Designing a minibinder against Trichuris glutaredoxin-1

The target is glutaredoxin-1 from Trichuris, a member of a family of small thiol redox proteins.

Target sequence: MSDAMSFVKKLISSKKVVVFTKRSCPYCANVVKVLSFYDLPEDNFEVIDLEDRPDYDAIMGSLKELTGARTVPRVFINEKSIGGSTDLDKIHKSGELGRMLEDLGLTS

Starting binder, 72 residues: MSLEERRRRRRREFAEFKRDFRENRRYLLRAIRERGGSSRARTLRKILRFLERQMEANVEIFERQEAEDAAQ

Computed backbone of the complex, before any changes:
Amino acid sequence: MSDAMSFVKKLISSKKVVVFTKRSCPYCANVVKVLSFYDLPEDNFEVIDLEDRPDYDAIMGSLKELTGARTVPRVFINEKSIGGSTDLDKIHKSGELGRMLEDLGLTS
Amino acid sequence: MSLEERRRRRRREFAEFKRDFRENRRYLLRAIRERGGSSRARTLRKILRFLERQMEANVEIFERQEAEDAAQ
Repeated sequence: MSDAMSFVKKLISSKKVVVFTKRSCPYCANVVKVLSFYDLPEDNFEVIDLEDRPDYDAIMGSLKELTGARTVPRVFINEKSIGGSTDLDKIHKSGELGRMLEDLGLTS
Repeated sequence: MSLEERRRRRRREFAEFKRDFRENRRYLLRAIRERGGSSRARTLRKILRFLERQMEANVEIFERQEAEDAAQ
């Protein structure tokens, strides 16, 4: 397992909700805004900013291998790939995201 | 796209981005205040700090592109 893949997997497992982002990418704002409505505890939420990392390409390659997509935002919940902004919006609007987070004991 | 059209589109899109940022910031600040020093408030502060850094980055990008076009 490459150093980048090990790092990515460690981050995905570190908290129940993990979002890989770049601060220059406008679509990342939508993901964090959507998640802000669910009142997540700090221990269960992490935003990773990949901007200006020297290992950025290796990290994105690892994310592509895991998810099929080489773009940010990349959202993981309970170590499962949710997808990007459009994917998160879809399950948010359907109520599935709320049910998923409730089942994990993360919503109040 | 002409230089003038590119500048107009960029300025419109940046104005929309700024408006969205101000709205999100207002919401987050209120939500943080309502939650005090709780773990949930710390999550919202984490999100707010991300959006603030994003705004800074996009201001820098906008200013660079305006300067590049002004040099044309």

The site runs from the target's loop at K22 to C25, along the helix carrying A29, V32, K33 and S36, to D39 through E42 and the strand at F45 to V47. Every structure and binding effect described here is predicted by computation, with nothing measured. Each design is built on the reference, the best so far, and compared with it.

What does L51M do, given that binder L51 rests on the target's A29 and V32? Predicted affinity is about unchanged, and the starting design remains the reference. Methionine touches V32 and K33, apparently trading one nonpolar fit for a comparable one.

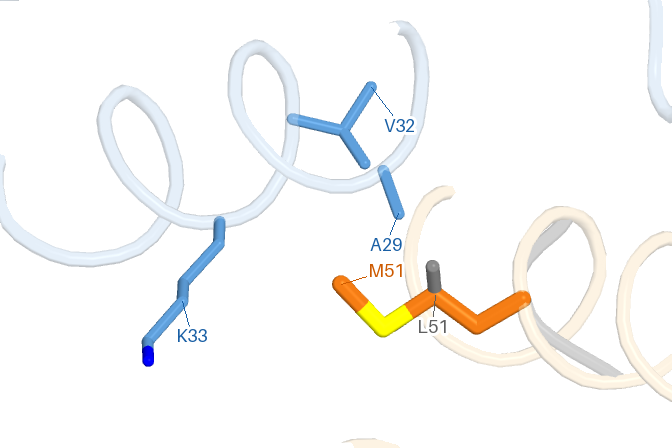
L51M beside target A29, V32 and K33, with the old side chain gray, the new one orange and target residues blue. Dashes in these pictures mark polar contacts in a single prediction; a bond that most other predictions lack is treated as absent in the text.

How does N24K/R53M fare, when binder N24 lies against target K33 and binder R53 only grazes target R23? It scores below the reference. K24 still meets K33, and M53 settles against R23. Pairing two lysines may cost something, but the changes are not separated.

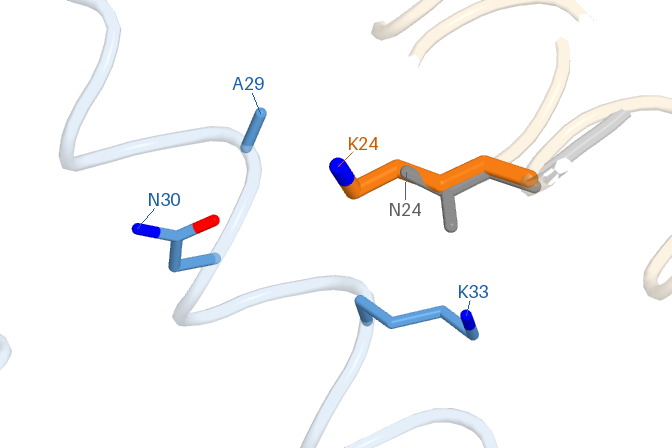
N24K with target A29, N30 and K33.

Binder L28 brushes target S36, and binder R35 forms a salt bridge with target D39, so what follows from L28A/R35L? The calculation strongly disfavors it and cannot place the binder reliably. Leucine cannot form that bridge and alanine may support the helices less well, so either could be responsible.

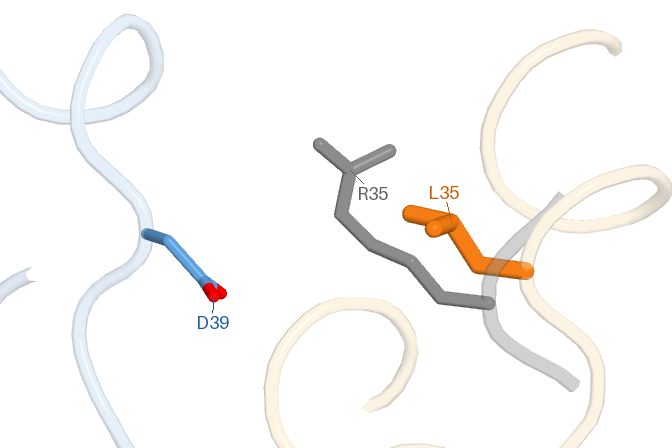
R35L with target D39.

Does R53T matter, where the binder's arginine has only slight contact with target R23? It is predicted to be harmless, with no gain worth keeping. Threonine is just as distant, suggesting that this position contributes little.

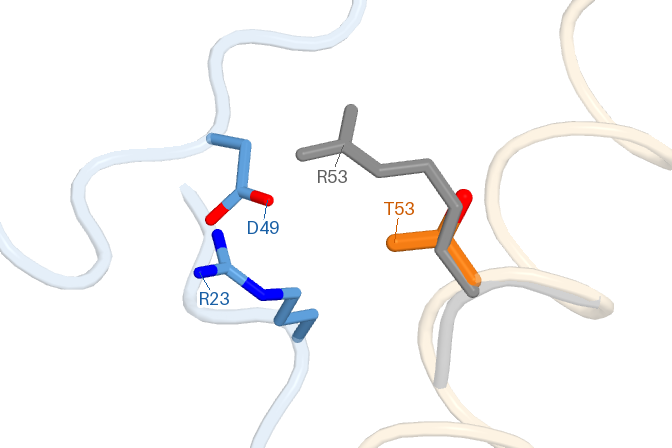
R53T with target R23 and D49.

What about F50I, which replaces a binder ring nestled among target T21, K22, R23, C28, V32 and V47? It is predicted to diminish binding. Isoleucine reaches only V47, and elsewhere the binder loses a backbone hydrogen bond to E42 and some contact with F45. The shorter, branched side chain probably leaves this pocket underfilled.

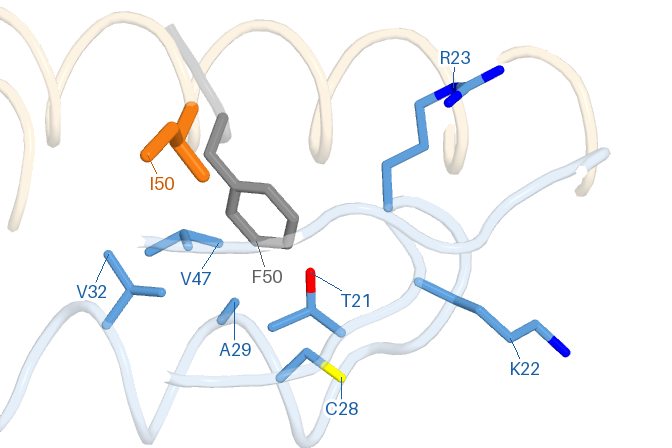
F50I among target T21, R23, C28, V32 and V47.

Binder Q54 hydrogen-bonds to the backbone of target R23 and C25 and touches R23 and A29; what is the effect of Q54F? Predicted affinity increases, and this design becomes the reference. The ring covers the target's R23, S24, C25, P26 and A29, while binder F50 gains contact with A29 and binder L51 with K33. Broad coverage of the loop seems to outweigh the hydrogen bonds.

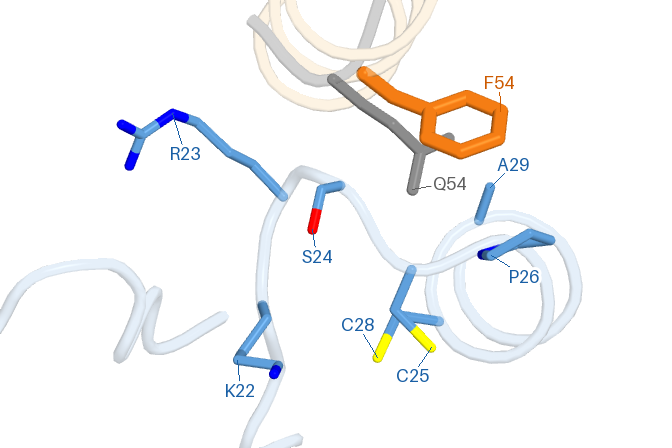
Q54F against target R23, S24, C25, P26 and A29.

With binder A57 now lying against target S24, what does A57S do? It scores level with the reference and is not kept. Serine makes the same contact, and its hydroxyl appears to find no partner.

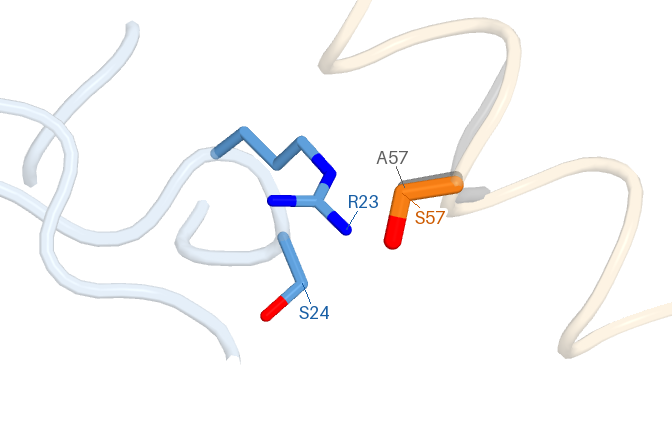
A57S with target R23 and S24.

How does F54V/N58Y compare, given that binder F54 spans the target's R23 to P26 and binder N58 hardly reaches S24? The calculation has no real preference, so the reference stands. V54 touches only R23, but Y58 and binder F17 now meet target P26. They may make up for the coverage that valine gives away.

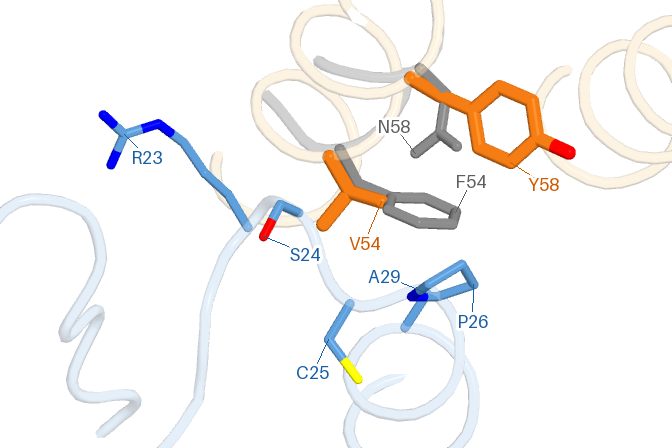
F54V/N58Y with target R23, S24, C25, P26 and A29.

What comes of S39H, where the binder's serine touches target P41 and bonds to the backbone of E42 through both its own backbone and its side chain? The change is predicted to be harmful. Histidine keeps the P41 contact and the bond between backbones but loses the side-chain bond, which probably needs a small, well-placed hydroxyl.

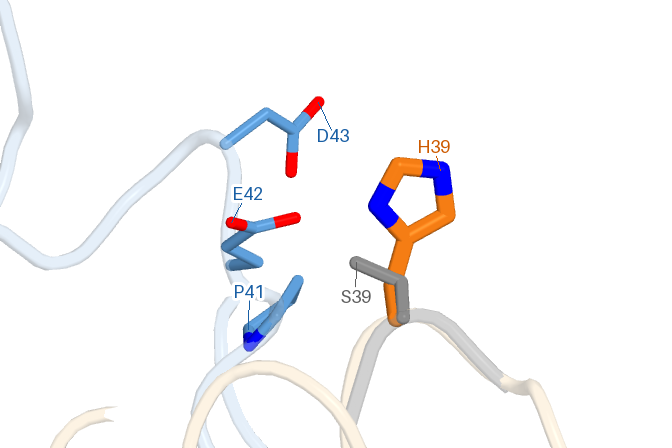
S39H with target P41, E42 and D43.

Binder R40 touches target D39 and P41 and bonds to the backbone of D39 and L106, while F50 occupies its pocket; how does R40K/F50Y fare? It scores far below the reference. K40 retains only contact with D39. Y50 bonds to target T21 and the K22 backbone but loses R23, C28 and A29. The hydroxyl may pull the ring out of position, although the lysine could share the blame.

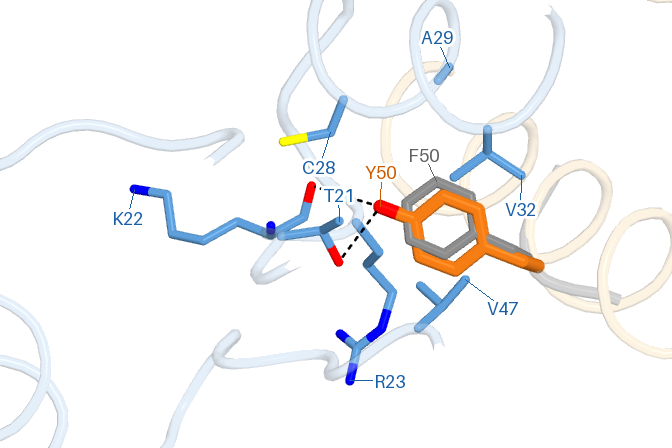
F50Y among target T21, K22, R23, C28, V32 and V47.

What happens with R35H/L51T, when binder R35 pairs with target D39 and binder L51 covers target A29, V32 and K33? Predicted affinity decreases sharply. H35 holds no lasting contact, T51 scarcely reaches V32, and the binder's backbone bond to E42 disappears. Losing the charge pair, the nonpolar cover or both could explain it.

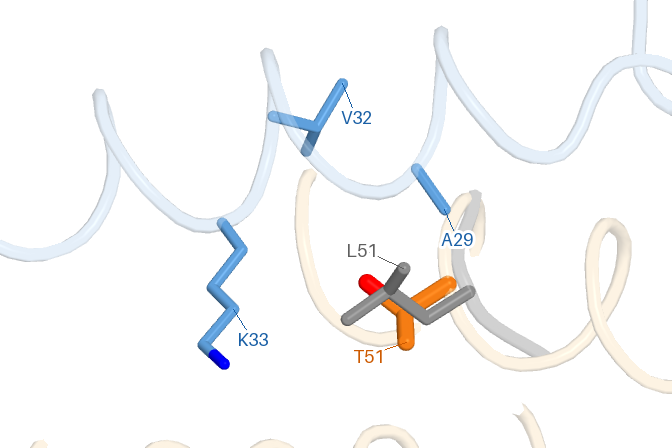
L51T with target A29, V32 and K33.

And D20M/F54E, which replaces the binder's salt-bridge partner for target K33 and its ring over the R23 to P26 loop? This is predicted to be very harmful. M20 makes no stable contact, and E54 touches only R23. Since V54 is tolerated alongside Y58, the loss may come from a charge beside the loop, the lack of a substitute ring or the missing bridge.

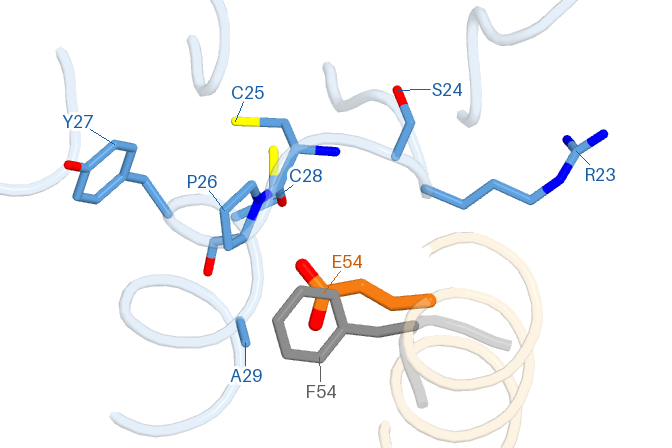
F54E with target R23, S24, C25, P26 and A29.

Binder Y27 leans on target F37, so what does Y27R do? It is predicted to boost binding and joins Q54F in the reference. Arginine keeps the F37 contact and adds a hydrogen bond to target S36. Its long stem and polar tip likely suit these neighboring aromatic and polar surfaces.

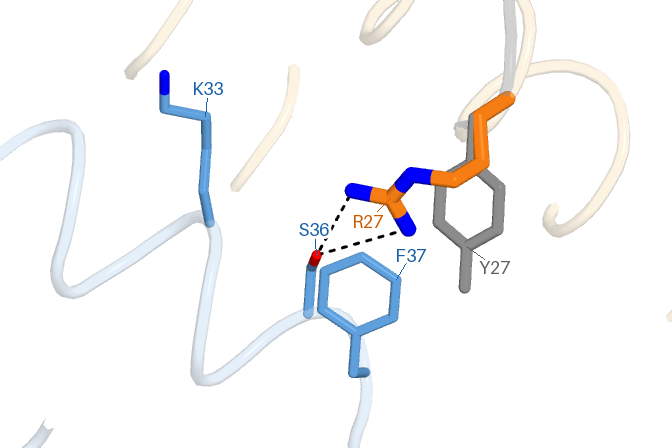
Y27R with target K33, S36 and F37.

How does L44F/I47L perform, with binder L44 on target S36 and binder I47 on V32, S36 and F45? It is heavily disfavored by the calculation. F44 additionally reaches target D39 and L47 reaches L35, yet binder S39 loses its hold on P41 and E42. The reshaped side chains may lever that end of the helix away, though neither is tested alone.

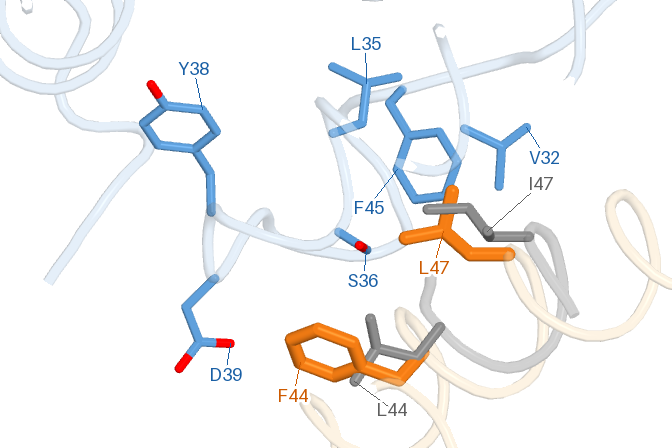
L44F/I47L with target V32, L35, S36, D39 and F45.

What is the effect of L28P, at a binder position that just skims target S36? Predicted affinity decreases greatly. Proline has no persistent target contact, and binder T43, K46 and L51 each lose contact with part of the site. Proline lacks the backbone hydrogen a helix needs, so it probably distorts the first helix and unsettles the second.

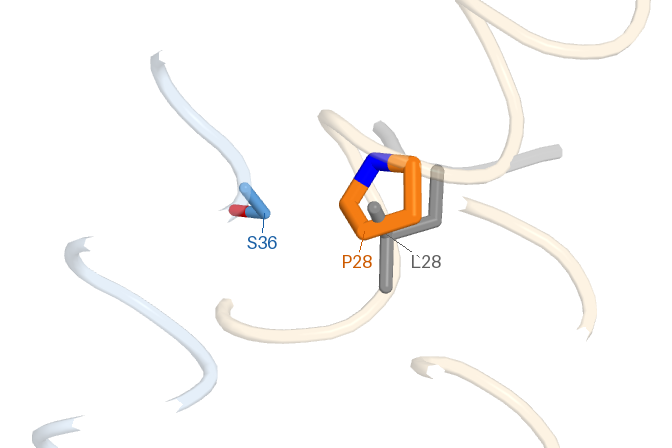
L28P near target S36.

What does R40S/L51M do, given binder R40's contacts with target D39, P41 and L106 and binder L51's with A29, V32 and K33? It scores above the reference, and both changes are carried forward. S40 touches only D39, M51 preserves the leucine's contacts, and binder N58 gains a bond to the backbone of target S24. L51M alone was neutral in an earlier background, which hints at a role for serine, but the contacts do not clearly explain the gain.

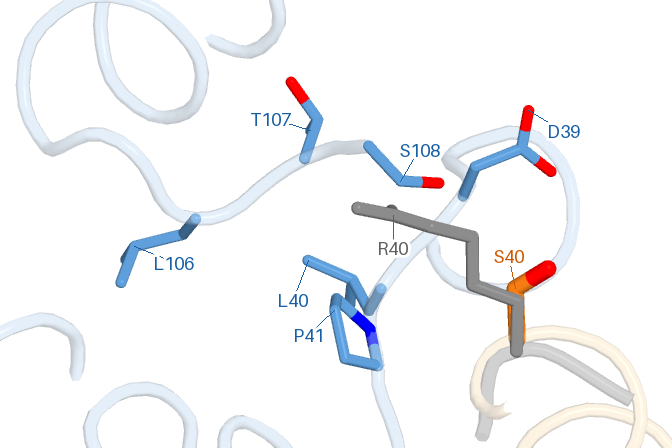
R40S with target D39, L40, P41 and L106.

With binder R35 bridging to target D39 and binder N58 bonded to the S24 backbone, how does R35Q/N58D fare? It scores well below the reference, by a wide margin, and yields no trustworthy bound structure. Glutamine lacks the positive charge, and aspartate cannot donate a hydrogen bond as asparagine does, so either may contribute.

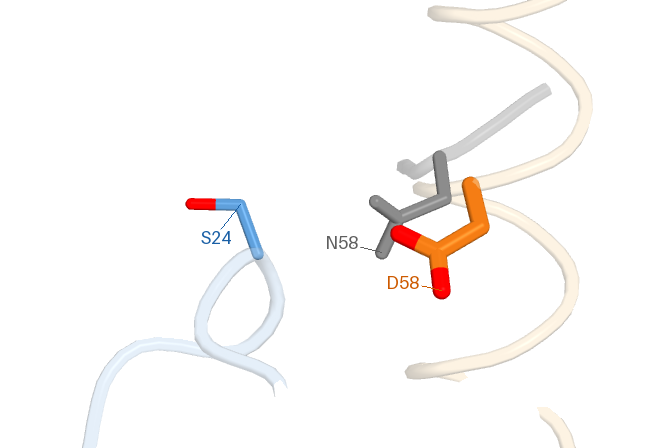
N58D with target S24.

The best design overall carries Y27R/R40S/L51M/Q54F. It scores far above the starting design, and its interface is predicted with confidence.

Final sequence: MSLEERRRRRRREFAEFKRDFRENRRRLLRAIRERGGSSSARTLRKILRFMERFMEANVEIFERQEAEDAAQ

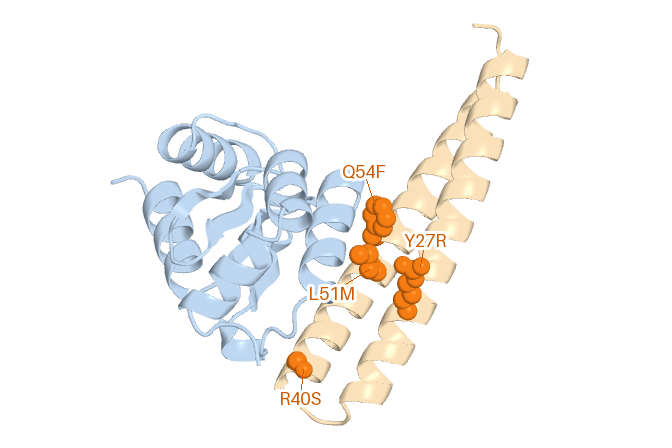
The final complex, with the target pale blue, the binder pale orange and side chains that differ from the start as orange spheres.

The predictions favor a nonpolar strip on the binder's second helix: phenylalanine at 50 in the pocket by target C28, V32 and V47, leucine or methionine at 51 over V32, and phenylalanine at 54 across the R23 to P26 loop. Valine at 54 with tyrosine at 58 is a comparable alternative. Binder L44 and I47 continue the strip toward target S36 and F45, and changing them together is disfavored.

Around that strip, the calculation favors serine at binder 39 for the target's E42 backbone and arginine at 27 for S36 and F37. Binder R42, T43 and K46 also hold the region from target L40 to V47, but are never varied. Arginine at 35, facing target D39, looks worth keeping, since every design without it scores far lower, though each has a second change. Position 40 can be small, and 53 and 57 tolerate small polar residues. The predictions argue against shrinking the ring at 50, putting a bulky residue at 39 or placing proline within the first helix, and added contacts do not appear to pay when the hold on E42 is lost.